Scientist: The target is an ApeI dehydratase-like domain-containing protein from Pseudomonadota: MNPLLPEVLAVRRKCNESDELDEREASARVVLDLHVPPALAHFPGHFPGLPILPGVVQIDWAVRLARLHLPGCCAGAFSALEGIKFQALVLPDARLELALFWNAAKDRLEFSYANGQRKYSTGRLVFGAAA

The starting minibinder is: PFKRDKALDEPDNQQLFLGLMSKRFIRRYRRRLREEVEANGGRLSVPAMVRIFYEVEAEERREQQ

Predicted structure:
Amino acid sequence: MNPLLPEVLAVRRKCNESDELDEREASARVVLDLHVPPALAHFPGHFPGLPILPGVVQIDWAVRLARLHLPGCCAGAFSALEGIKFQALVLPDARLELALFWNAAKDRLEFSYANGQRKYSTGRLVFGAAA
Amino acid sequence: PFKRDKALDEPDNQQLFLGLMSKRFIRRYRRRLREEVEANGGRLSVPAMVRIFYEVEAEERREQQ
């Protein structure tokens, strides 16, 4: 059975001296340390000899992980992509930091994939009001 | 309704978004996304974007054999 999702190695939330005033910010932000397994189901056939994680899968992962880790995130209907940039290819065995921010005031999920100074992708997904 | 991000029209960004797919793949994918939007009252889900990606990939693979 080939995995469809990355391995989550760590979940990091803001926790510092501002915790009493930032509980809503802490529940709106998370950084996930991810590993992209070589056996990932998204790699076969894409491309033979050069496995590459499609950017649309990176967007899908951001939404799925945001729904699991950010309470109240992304309940409305998805309606737009904004500011999407893909700056580097994600290959098998990649270690990624996925930063997620749910901006409830604007109904936007912000994401970025990086590894230290290497930036892989960033963008925003817009969700409408829940019907 | 679904609004497409114009940044995805940049050639390098488009190639990285779709994983270095051919121009023919990109054309088919965009057409299939448009058809999905029209068939679903102007809406498009992220899971549908992924599903359509792999449907087009499978079609392309069959035609190259």
């Amino acid at each position: 059975m080939n995995p469809l999702l990355p391995e989550v190695l760590a979940v990091r939330r803001k926790c510092n001296e501002s915790d009493e005033l930032d509980e809503r910010e802490a529940s709106a932000r998370v950084v996930l340390d991810l590993h992209v397994p070589p056996a990932l189901a998204h790699f076969p056939g894409h491309f033979p000899g050069l496995p590459i994680l499609p950017g649309v899968v990176q967007i899908d992962w951001a939404v799925r992980l945001a729904r699991l880790h950010l309470p109240g995130c992304c309940a409305g209907a998805f309606s737009a992509l904004e500011g999407i940039k893909f700056q580097a290819l994600v290959l098998p065995d990649a270690r990624l930091e996925l930063a997620l921010f749910w901006n409830a005031a604007k109904d936007r999920l912000e994401f970025s994939y990086a590894n230290g100074q290497r930036k892989y992708s960033t963008g925003r997904l817009v969700f409408g009001a829940a019907a | 309704p679904f609004k497409r991000d114009k940044a995805l029209d940049e050639p390098d960004n488009q190639q990285l978004f779709l994983g270095l797919m051919s121009k023919r793949f990109i054309r088919r994918y965009r057409r299939r996304l448009r058809e999905e939007v029209e068939a679903n009252g102007g809406r498009l889900s992220v899971p549908a974007m992924v599903r359509i990606f792999y449907e087009v990939e499978a079609e392309e693979r069959r035609e190259q054999q």

How does it sit?

Colleague: Its opening loop runs along the target's strand at F78 to E82. Its first helix meets target G55, V56 and F86, and its third helix lies against target H42, H46, V56 and D60. All structures and effects on binding here come from a prediction model, not from experiments.

Scientist: What does M21L do, in the loop after the binder's first helix?

Colleague: It ranks about the same, so the start remains our baseline. Methionine rests against target H46 and F47, while leucine only grazes F47. New hydrogen bonds to the backbone of target L81 and G45 may compensate.

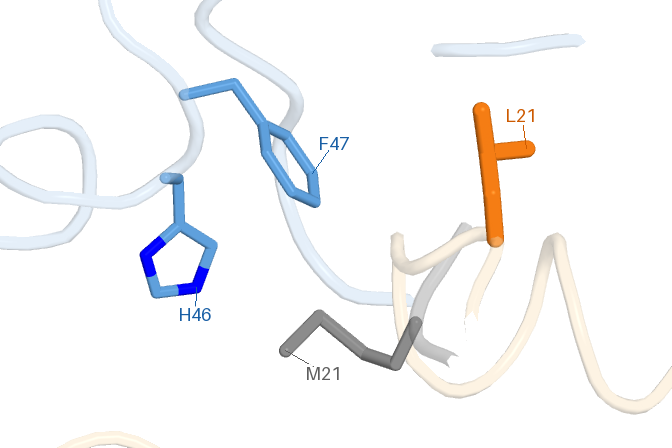
M21L beside target H46 and F47, with the old side chain gray, the new one orange and target residues blue. The close-ups each come from a single predicted structure, whose polar contacts are dashed; some don't hold up in repeat predictions, and the text doesn't count them.

Scientist: And L20D, next door?

Colleague: Predicted affinity decreases. Leucine nestles among target F47, I52 and L89, whereas aspartate just brushes the first two. That greasy patch probably suits a short, charged side chain poorly.

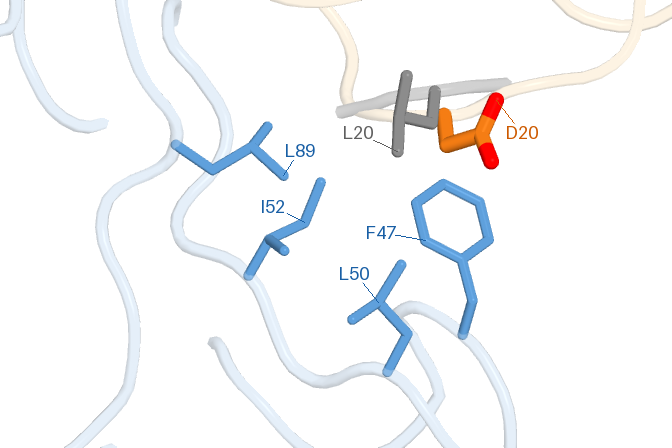
L20D with target F47, L50, I52 and L89.

Scientist: What about L44F, in the loop before the third helix?

Colleague: The design ranks worse. Both residues only skim target F78, so the larger ring adds no real packing there. Binder L20 loses its packing against target F47, but other contacts form, leaving the cause unclear.

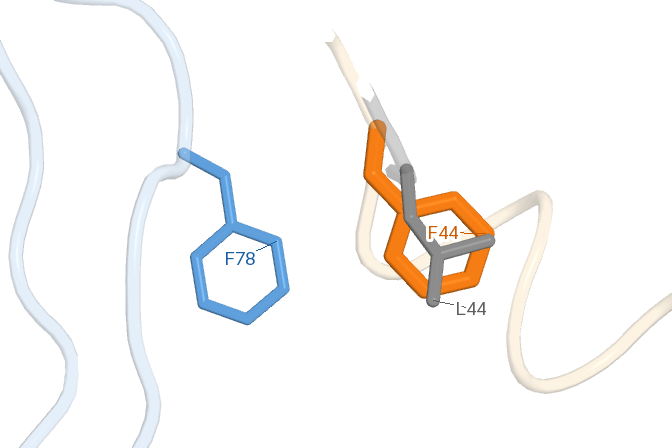
L44F beside target F78.

Scientist: How does L18K fare in the first helix?

Colleague: Predicted binding is essentially unchanged, and the baseline stays. Leucine hardly reaches target H46 and G55, and lysine makes no lasting contact. This position seems peripheral enough to accept a charge, although neighbouring parts of the binder lose contacts with target I84 and G55.

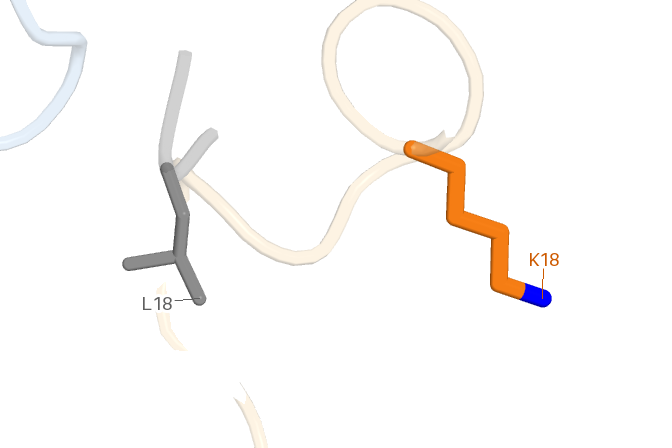
L18K, with the old binder laid onto the new pose.

Scientist: And F53H, in the third helix?

Colleague: Predicted binding is far weaker. Histidine meets the same target residues as phenylalanine, H46, P54 and V56, though binder L20 loosens from target F47. A smaller, more polar ring may cover the nonpolar proline and valine less well.

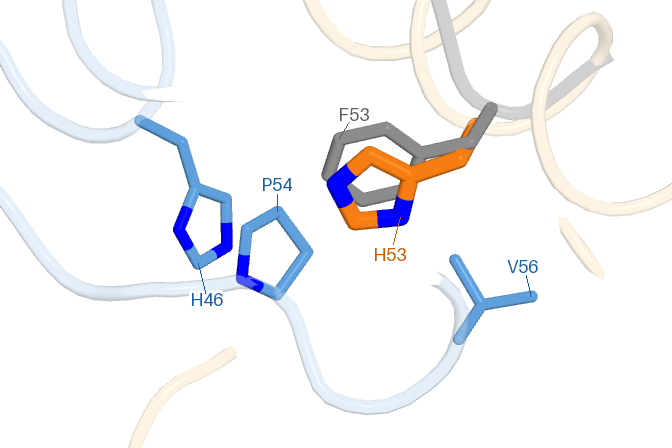
F53H with target H46, P54 and V56.

Scientist: What happens with K3L in the opening loop?

Colleague: It ranks far worse. Lysine's backbone hydrogen-bonds to that of target S79, while the leucine design cannot be placed reliably. Leucine has the same backbone groups, so that bond alone doesn't explain the drop.

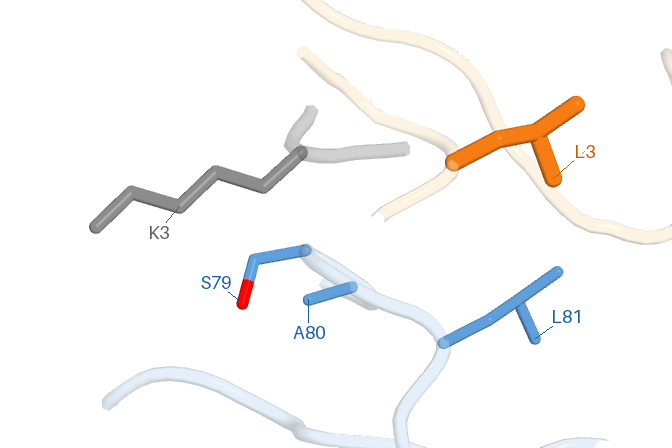
K3L laid onto the earlier design's pose, with target S79, A80 and L81.

Scientist: What about L16K, in the first helix?

Colleague: Predicted affinity increases greatly, making this the new baseline. Leucine lies against target F86, Q87 and L89. Lysine keeps F86 and L89, plausibly through its hydrocarbon stem, and adds a backbone hydrogen bond with target G55. Binder M49 also gains packing with target F78 and L81, and binder V50 with target V57, so the benefit may be spread across the interface.

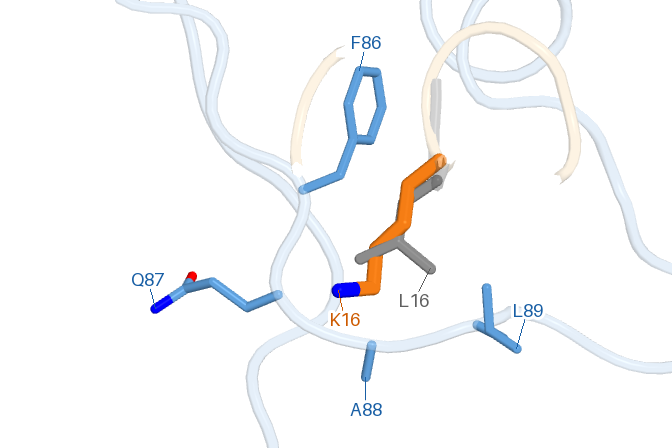
L16K with target F86, Q87, A88 and L89.

Scientist: And M49R, in the third helix?

Colleague: That design is a far poorer predicted binder. Methionine fits against target V56, F78 and L81, but with arginine no dependable pose emerges. Burying a charge among those hydrophobic residues is probably costly.

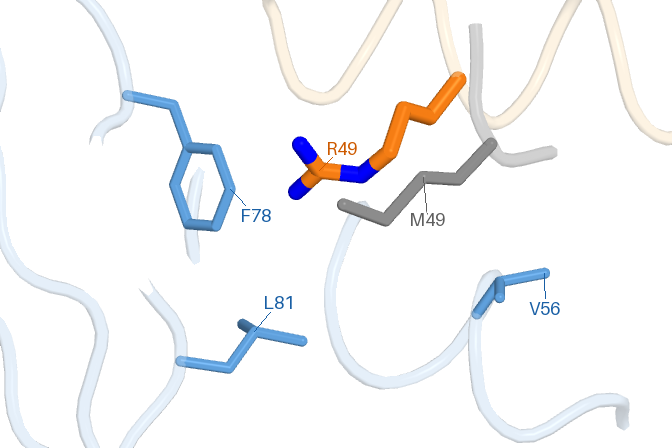
M49R with target V56, F78 and L81.

Scientist: What does F17D do in the first helix?

Colleague: It underperforms in silico. Phenylalanine contacts target V56, I59 and F86, and its backbone hydrogen-bonds with target G55 and V56. Aspartate holds none of these steadily and the binder shifts, suggesting that the ring anchors this helix.

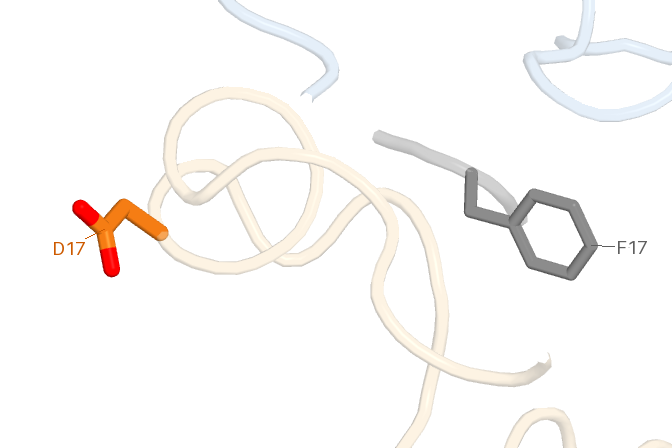
F17D, with the old binder superimposed on the new pose.

Scientist: How about Y54I, in the third helix?

Colleague: Predicted affinity decreases sharply. Tyrosine hydrogen-bonds to the side chain and backbone of target H42 and leans on both H42 and V57. Isoleucine keeps no stable contact, presumably because it lacks the reach and the hydroxyl.

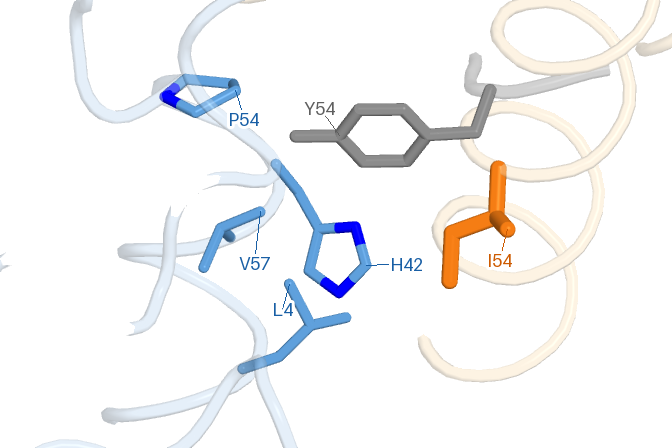
Y54I with target L4, H42, P54 and V57.

Scientist: And L44V, back in the loop before that helix?

Colleague: It ranks better and becomes the baseline, with K16 retained. Valine, like leucine, only grazes target F78, so the contacts don't explain the gain. Given the phenylalanine result, the loop may prefer a smaller side chain.

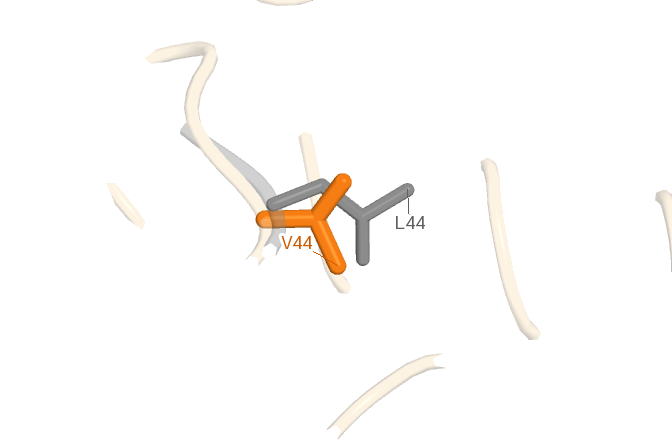
Close-up of L44V in the binder.

Scientist: What does K16L do, restoring the original residue?

Colleague: Predicted binding is much weaker. Leucine keeps target F86 and L89, regains Q87, and retains the backbone bond with G55, so that bond cannot by itself explain lysine's advantage. Binder M49's packing against target F78 comes and goes with the lysine, which hints at an indirect effect.

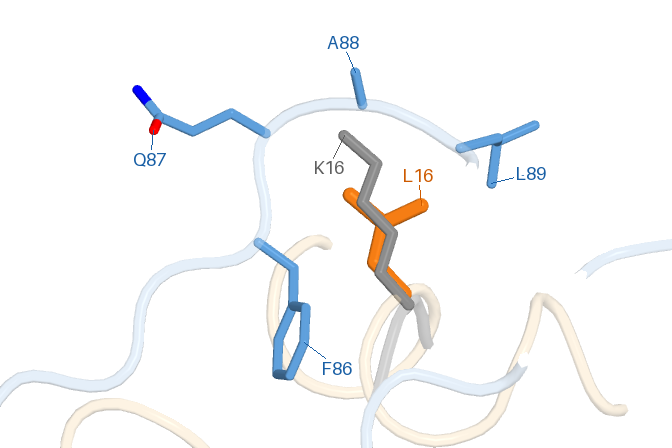
K16L with target F86, Q87, A88 and L89.

Scientist: And S45N, in the loop before the third helix?

Colleague: It ranks about level with the baseline and isn't kept. Serine and asparagine are both small and polar, and neither does more than brush target F78.

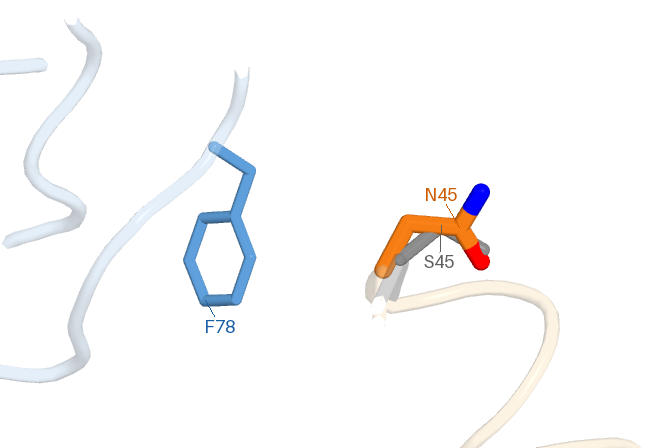
S45N beside target F78.

Scientist: What about V50Y, in the third helix?

Colleague: Predicted affinity holds roughly steady, so valine stays. Tyrosine keeps valine's contacts with target V56, V57 and D60, reaches target H42 and hydrogen-bonds to D60. The binder sits differently, though, and the added contacts bring no clear benefit.

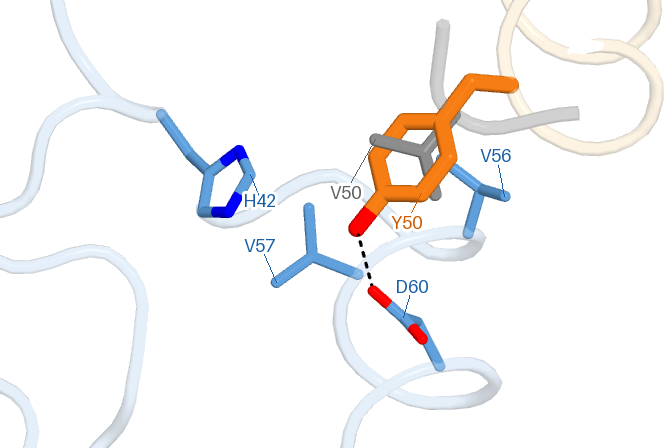
V50Y with target H42, V56, V57 and D60.

Scientist: How does G19L fare, just after the first helix?

Colleague: It underperforms badly in silico. Glycine lightly touches target I52 and P54, while leucine finds no steady partner. The binder shifts, and despite gains elsewhere its opening loop loses contacts with target F78, S79 and L81. Glycine may allow a turn or close approach that leucine hinders.

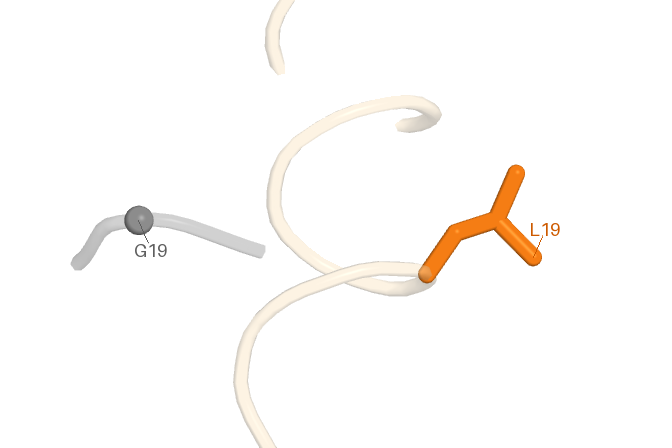
G19L, with the old binder overlaid on the new pose.

Scientist: And L8Y, in the opening loop?

Colleague: This is a poorer predicted binder. Leucine rests on target I84, whereas tyrosine moves to target L81. Although nearby contacts form, binder D5 loses its packing with L81 and its hydrogen bond to the I84 backbone, so the bulkier ring may be unsettling it.

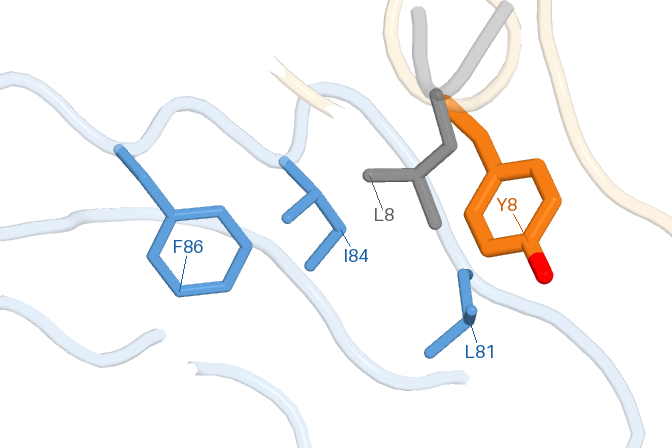
L8Y with target L81, I84 and F86.

Scientist: Which design is best overall?

Colleague: The one carrying L16K and L44V, which ranks far better than the start and has a confidently predicted interface: PFKRDKALDEPDNQQKFLGLMSKRFIRRYRRRLREEVEANGGRVSVPAMVRIFYEVEAEERREQQ

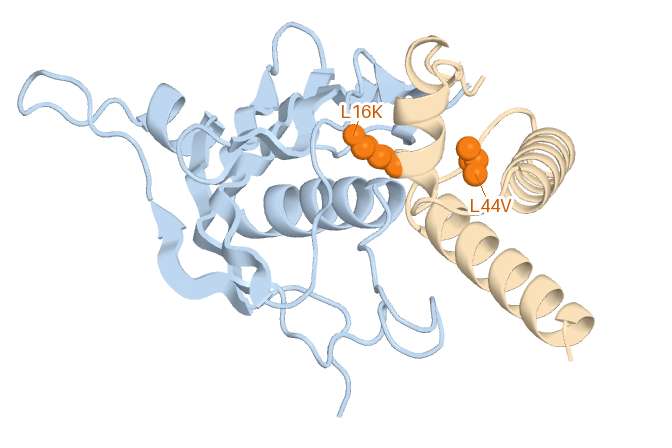
The final complex, with the target pale blue, the binder pale orange and the side chains from L16K and L44V as orange spheres.

Scientist: So what does this target want from a binder?

Colleague: The predictions favor hydrophobic side chains on its nonpolar patches: binder F17 against target V56, I59 and F86, binder L20 against I52 and L89, binder M49 against F78, and binder F53 against P54 and V56. They also favor tyrosine at binder position 54, hydrogen-bonding to target H42. Binder D5 and N13 bond to the target's backbone between G83 and F86, though no mutation tests them directly.

Elsewhere in the binder, the predictions prefer lysine to leucine at 3 and 16, and valine at 44, for reasons the contacts leave uncertain. They disfavor charge at 17, 20 or 49, a polar ring at 53, and extra bulk in place of L8 or G19. Positions 18, 21, 45 and 50 tolerate the mutations tried, but more contacts alone don't ensure stronger predicted binding.